The target is the DUF1893 domain-containing protein from Caldiarchaeum subterraneum.

Target sequence: MKNSEAGLELLLYDEKAELSKVATRLKEFFMIADDGTVLLKKVYPQGMGRLLVYMIGRVAAKIMGRVSESSFTLGELTLLTGLRGDQLEQLLAANPYIVYVGHGRYRLNTLYLSKILDELQKLYITEQE

Starting binder sequence: SETRVEAIEEAFRSASDPASLTIIIRAIEQRLAKLDGGDDPDYRARLEDLLERVKKQLRRAKQ

Folding the sequences together gives this model.
Amino acid sequence: MKNSEAGLELLLYDEKAELSKVATRLKEFFMIADDGTVLLKKVYPQGMGRLLVYMIGRVAAKIMGRVSESSFTLGELTLLTGLRGDQLEQLLAANPYIVYVGHGRYRLNTLYLSKILDELQKLYITEQE
Amino acid sequence: SETRVEAIEEAFRSASDPASLTIIIRAIEQRLAKLDGGDDPDYRARLEDLLERVKKQLRRAKQ
């Protein structure tokens, strides 16, 4: 029997499978262009909610093989948000869903993906018109 | 326009794929749209030059 191998395999995190489970929810927020660009489906107010949508989209684009990294540089994030780099670094450090992965790059911790999507739906339910 | 051209140039130097270049292009285009009055012609000219350079790089990256 291979019970010990099955138990150890549960420690492996399958990010593609986790995103696939929520793909229907994701398509309410964005689409991924052929070149990996995250295309927002609505005009979202500037803020952490909009940033989190972009960060989910980046991971999806990487999984689809459309970009080389699942992370953004701080420079990319400043351009996406319009925030100054020092303000943005403080916000990123304070957010429990965001991971610094070195070399000035930040990515989403997708272990929290379902919780993040629940929060985004609450944030945008009454303003999606 | 609030973002200095130098900050956009820094992002351009770090860009590694078409999606990153597209982020930069859209940021430049958004800022140019806010300058429709021509109030800062030197800043406008620098943005337009940078935009052309980033677009050229994007065309090369898509070949």
């Amino acid at each position: 029997m291979k019970n010990s191998e099955a138990g150890l395999e549960l420690l492996l995190y399958d990010e593609k499978a986790e995103l696939s489970k929520v793909a229907t929810r994701l398509k309410e927020f964005f689409m991924i262009a052929d070149d990996g660009t995250v295309l927002l489906k609505k005009v979202y107010p500037q803020g952490m909610g909009r940033l989190l949508v972009y960060m989910i989209g980046r991971v999806a684009a990487k999984i689809m093989g459309r970009v080389s990294e699942s992370s953004f540089t701080l420079g990319e994030l400043t351009l996406l948000t319009g925030l100054r780099g020092d303000q943005l670094e403080q916000l990123l450090a304070a957010n429990p869903y965001i991971v610094y992965v070195g070399h000035g790059r930040y990515r989403l911790n997708t272990l929290y993906l379902s919780k993040i999507l629940d929060e985004l739906q609450k944030l945008y339910i009454t303003e999606q018109e | 326009s609030e973002t200095r051209v130098e900050a956009i140039e820094e992002a351009f130097r770090s860009a590694s794929d078409p999606a990153s270049l597209t982020i930069i292009i859209r940021a430049i285009e958004q800022r140019l749209a806010k300058l429709d009055g021509g109030d800062d012609p030197d800043y406008r000219a620098r943005l337009e030059d940078l935009l052309e350079r980033v677009k050229k790089q994007l065309r090369r990256a898509k070949q």

All structures and effects on binding described here are computed, not measured.

## Trial 1: positions 8, 11 and 24

The starting binder, our first reference, receives the mutations I8→G, A11→T and I24→V. All three original residues graze the target's L79. The result is a predicted loss, and the reference stays. The variant cannot be placed reliably on the target, so its contacts are unknown and no single mutation can be blamed.

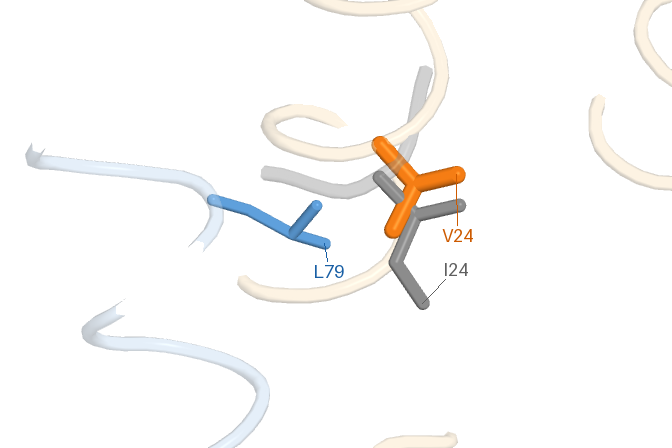
I24→V near the target's L79, overlaid on the reference pose, with the old side chain gray, the new one orange and the target's residues blue. Dashes in these pictures mark polar contacts in a single prediction; the text counts only contacts that most of the models share.

## Trial 2: positions 4, 26 and 38

This trial combines R4→F, R26→E and G38→S. Of the old residues, only R26 reaches the target, brushing its T37. The set is predicted to be harmless but no improvement, and it is not kept. The modelled placement is uncertain, so the tie says little about each mutation.

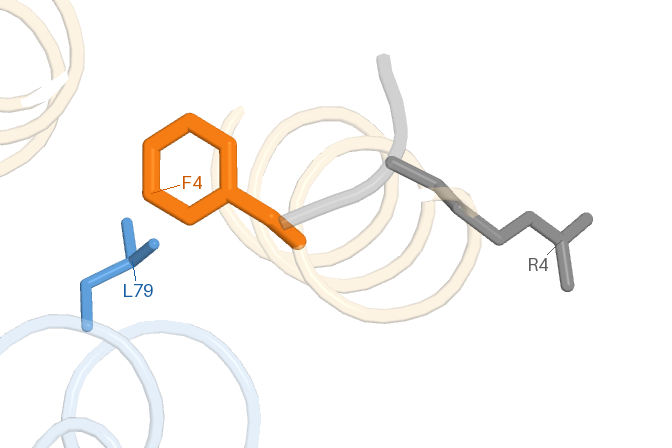
R4→F, shown with the target's L79.

## Trial 3: positions 26 and 30

R26→E is now paired with Q30→A, both in the binder's second helix. R26 lightly contacts the target's T37, while Q30 has no regular partner. Computed binding goes up, and this variant becomes the reference. Neither new residue holds a lasting contact, and the binder's S20 loses its hydrogen bond to the target's R58, so the contacts do not explain the gain.

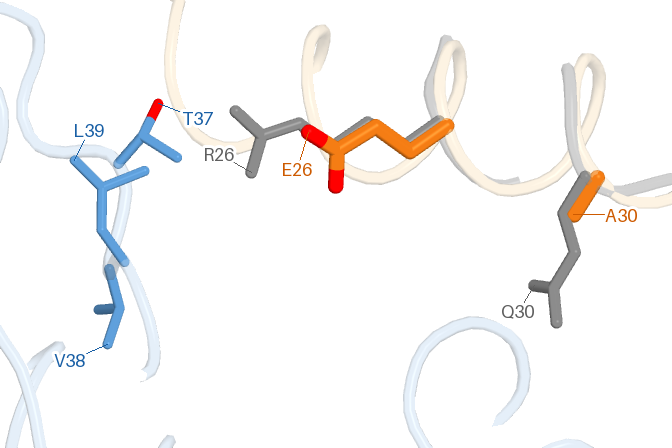
R26→E and Q30→A, with target residues T37, V38 and L39.

## Trial 4: positions 22 and 23

T22→S and I23→V each remove a methyl group. T22 skims the target's D35 and T37, whereas I23 rests against its F72, L79 and L80. The pair is expected to reduce affinity sharply and is discarded. No dependable complex emerges. Valine may be too short to fill that hydrophobic patch, although the serine could also contribute.

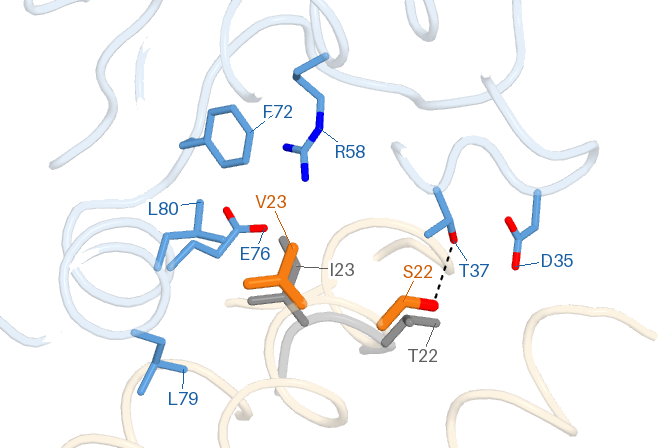
I23→V and T22→S amid the target's D35, T37, R58, F72, E76, L79 and L80.

## Trial 5: positions 16 and 23

S16→T alters a loop residue just within reach of the target's S68, and I23→A shortens the side chain lying on its F72, L79 and L80. A large predicted loss follows, leaving the reference unchanged. The binding geometry is unresolved, but two losses involving a smaller residue 23 suggest that the patch needs isoleucine's nonpolar bulk.

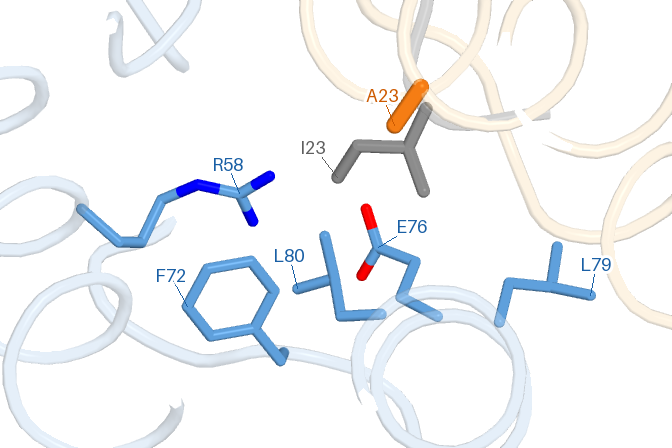
I23→A overlaid on the reference pose, with the target's R58, F72, E76, L79 and L80.

## Trial 6: positions 17 and 24

The mutations are D17→N and I24→M. D17 lies against the target's V67 and hydrogen bonds to S68, including its backbone, while I24 leans on the target's L79. The variant is far inferior by the score and is dropped. Its position on the target is uncertain. Asparagine replaces a charged hydrogen-bond acceptor with a neutral amide, which may weaken the hold on S68, and flexible methionine may fit L79 less well than isoleucine.

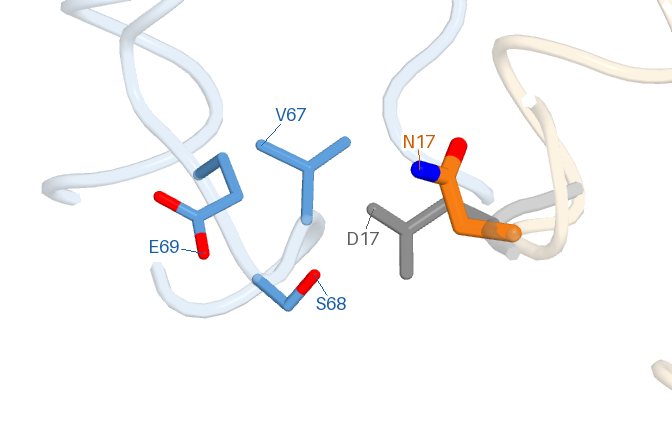
D17→N superimposed on the reference pose, beside the target's V67, S68 and E69.

## Trial 7: positions 19, 27 and 62

Here A19→S, A27→R and K62→E are made together. A19 sits against the target's G36, A27 against its L79, and K62 forms a salt bridge with its D35. Computed binding goes down steeply, so none is retained. With no trustworthy model, several causes remain plausible: glutamate would repel D35, arginine could crowd L79, and serine adds a hydroxyl to a close nonpolar contact.

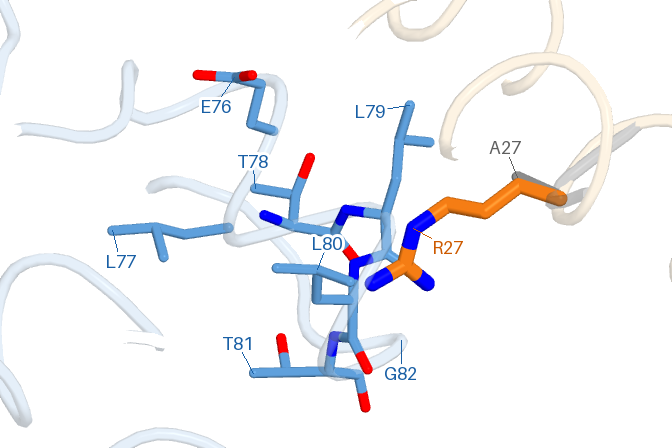
A27→R overlaid on the reference pose, with the target's E76, L77, T78, L79, L80, T81 and G82.

## Trial 8: positions 11 and 22

A11→M enlarges a residue nestled against the target's G75, and T22→N changes one at the fringe of its D35 and T37. The combination is predicted to be very harmful and is set aside. The variant finds no convincing placement. Because glycine lets a neighboring helix approach closely, there may be no room for methionine, though asparagine's effect cannot be separated.

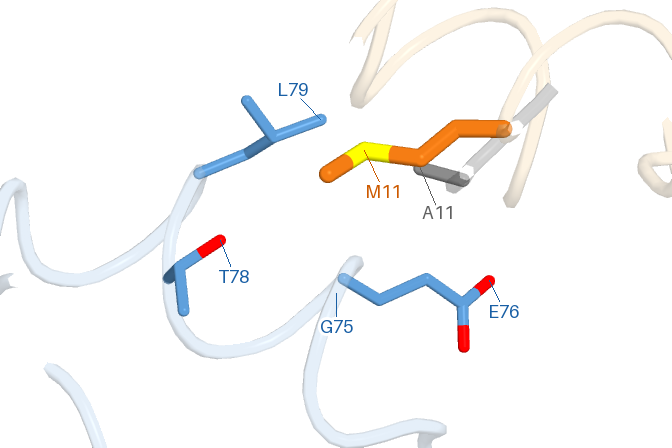
A11→M, shown with the target's G75, E76, T78 and L79.

## Trial 9: positions 18, 19 and 24

P18→L, A19→F and I24→S replace residues that contact the target's D35, G36 and L79, respectively. This is a large predicted loss, and the reference stands. The complex is too uncertain to inspect. Phenylalanine may not fit beside G36, serine offers L79 little nonpolar surface, and losing proline could disturb the start of the binder's second helix.

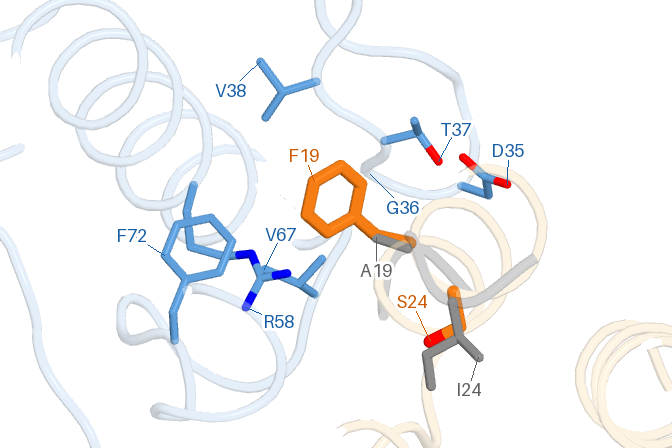
A19→F and I24→S laid over the reference pose, with the target's D35, G36, T37, V38, R58, V67 and F72.

## Trial 10: positions 20, 22 and 24

This trial makes S20→T, T22→V and I24→V. S20 hydrogen bonds to the target's E76, T22 grazes its D35 and T37, and I24 meets its L79. Together they are expected to reduce affinity greatly, and they are not adopted. No reliable arrangement is found. Threonine keeps a hydroxyl, but its added methyl might hinder the bond to E76, while valine at 24 may fall short of L79.

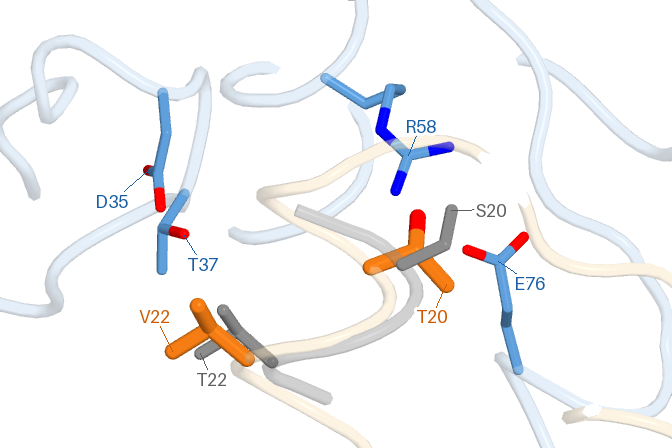
S20→T and T22→V overlaid on the reference pose, near the target's D35, T37, R58 and E76.

## Trial 11: positions 23 and 24

I23→W and I24→W put large aromatic rings where isoleucines cover the target's F72, L79 and L80. By the score the variant is far inferior, so the isoleucines remain. It has no well-defined docking position. Since smaller replacements also accompany losses, the patch probably requires a particular shape as well as hydrophobicity.

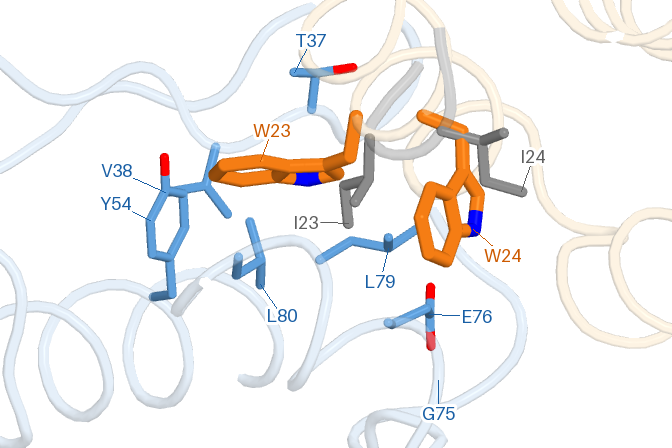
I23→W and I24→W superimposed on the reference pose, with the target's T37, V38, Y54, G75, E76, L79 and L80.

## Trial 12: positions 4 and 27

R4→F is combined with A27→G. R4 has no persistent partner on the target, while A27 touches its L79. The outcome is a predicted gain, and both mutations enter the reference.

F4 now lies against L79, which G27 only brushes. More of the binder's first helix engages too: A7 meets the target's T78, A11 meets E76, and E10 hydrogen bonds to the backbone of G75. Phenylalanine suits a leucine partner, and glycine may make room for the helices to settle. R4→F brings no gain in trial 2, so its value may depend on the surrounding mutations.

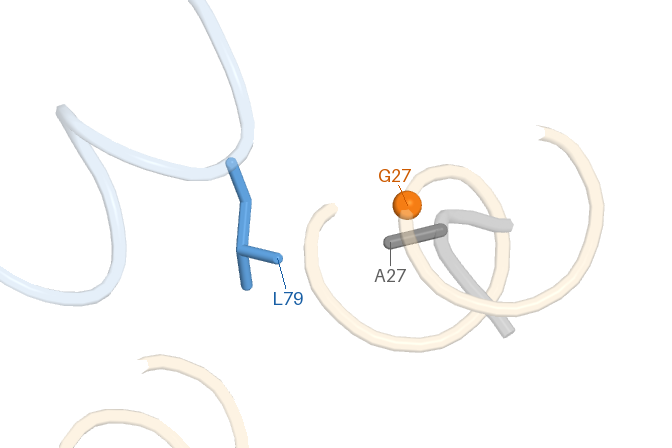
A27→G beside the target's L79.

## Trial 13: positions 14 and 20

The next mutations are S14→G and S20→V. S14 lightly touches the target's T73 and R105, and S20 hydrogen bonds to its E76. Computed binding goes down markedly, and the reference is unchanged.

G14 has no lasting contact, and V20 rests on E76 without a hydrogen bond. The bonds from the binder's E10 to the target's G75 and from its S16 to the target's S68 also vanish. Covering a carboxylate with a nonpolar group is a likely cost, and glycine may loosen the end of the first helix.

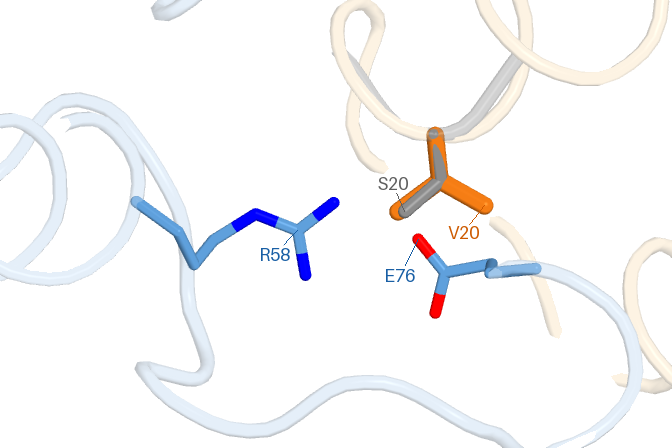
S20→V, with the target's R58 and E76.

## Trial 14: positions 8, 35 and 62

The binder receives I8→G, L35→V and K62→R. I8 grazes the target's L79, L35 has no regular target contact, and K62 pairs with the target's D35. The set is predicted to be helpful and becomes the reference.

G8 still grazes L79, V35 remains uninvolved, and R62 preserves the salt bridge. Elsewhere, the binder's E26 gains a salt bridge with the target's R50, and its A30 meets the target's Q46. A small shift in seating may account for the gain, but no mutation can be credited alone. I8→G, part of the loss in trial 1, is evidently tolerated here.

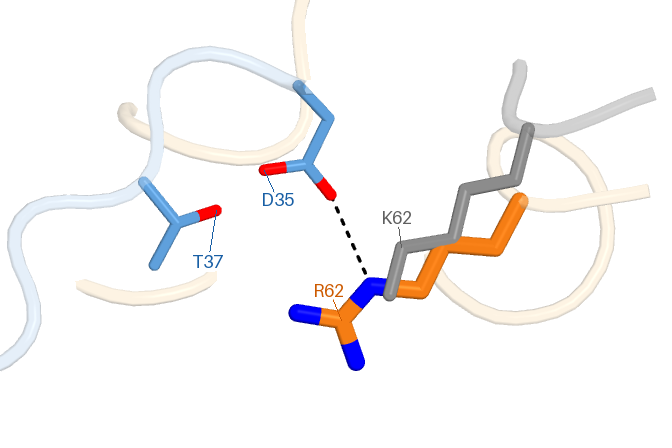
K62→R, with the target's D35 and T37.

## Trial 15: positions 23 and 24

I23→T and I24→W revisit the hydrophobic patch, where I23 now contacts the target's Y54, F72 and L80, and I24 its L79. The pair is predicted to be strongly harmful and is rejected. The modelled complex is again unreliable. Threonine is smaller and more polar than isoleucine, and tryptophan much larger, so either could spoil the fit.

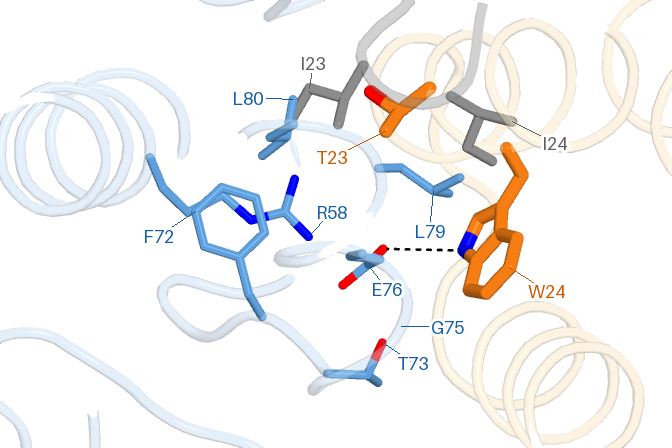
I23→T and I24→W among the target's R58, F72, T73, G75, E76, L79 and L80.

## Trial 16: positions 11 and 27

A11→V and G27→A both add bulk. A11 sits against the target's G75 and E76, and G27 skims its Q46 and L79. They are expected to reduce affinity severely and are not carried forward. No placement is credible. Crowding at position 11 would fit the losses with threonine and methionine there, while alanine at 27 may undo the close approach of trial 12.

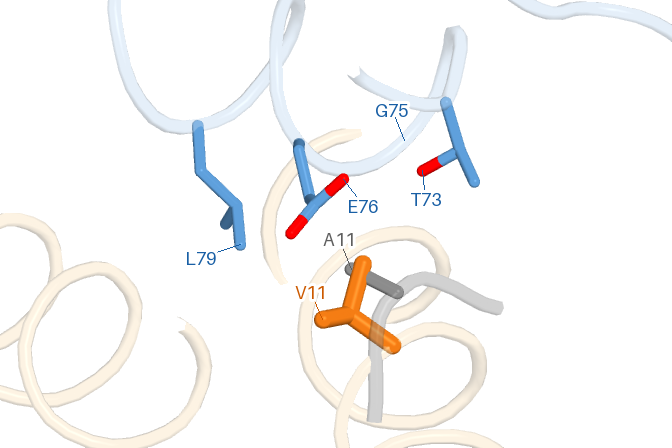
A11→V, shown with the target's T73, G75, E76 and L79.

## Trial 17: positions 22 and 36

T22→V changes a residue resting on the target's T37, and D36→A changes a binder loop residue with no consistent target contact. The variant is superior by the score and becomes the reference.

V22 keeps the contact with T37, A36 makes none that lasts, and the binder's E10 loses a hydrogen bond to the target's T73. These contacts do not account for the gain. The result does hint that trial 10, which includes T22→V, suffers from its other mutations.

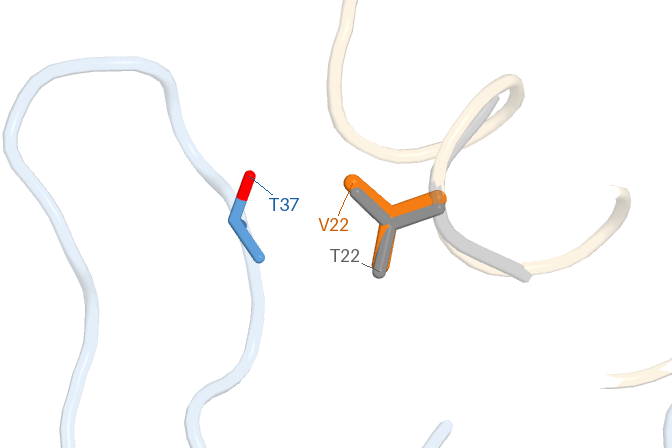
T22→V beside the target's T37.

## What the target favors

The best design overall comes from trial 17. It carries R4→F, I8→G, T22→V, R26→E, A27→G, Q30→A, L35→V, D36→A and K62→R, and it is far superior to the start by the score, with a confidently predicted interface.

Final binder sequence: SETFVEAGEEAFRSASDPASLVIIIEGIEARLAKVAGGDDPDYRARLEDLLERVKKQLRRARQ

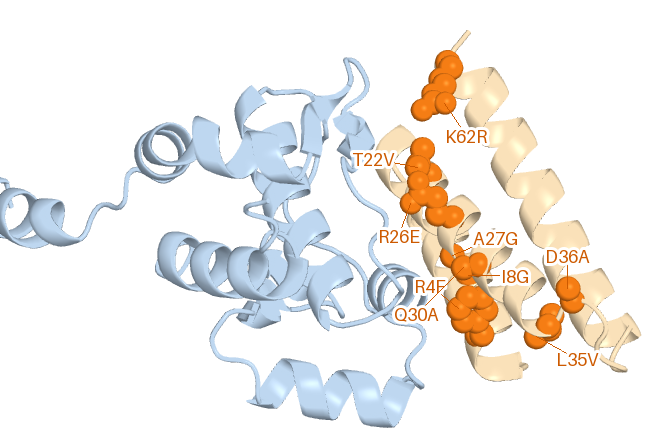
The final complex, with the target pale blue, the binder pale orange and side chains that differ from the start as orange spheres.

The predictions favor a closely fitted hydrophobic center, with the binder's I23 against the target's Y54, F72, E76 and L80, and its I24 and F4 against L79. They favor small binder residues nearby: A7 at the target's T78, A11 at G75 and E76, and glycine at position 27. The binder's P18 and V22 add contacts with the target's D35 and T37.

Around this center, the models favor matched polar groups. The binder's S16 and D17 hydrogen bond to the target's S68, its S20 to R58 and E76, and its E10 to the backbone of G75. An acid at binder position 26 pairs with the target's R50 and bonds to Y54, while arginine at 62 pairs with D35 and bonds to T37.

The predictions argue against replacing either central isoleucine, enlarging A11, A19 or G27, altering D17 or S20, or placing an acid at 62. Because every trial combines mutations, these preferences are inferences rather than isolated effects.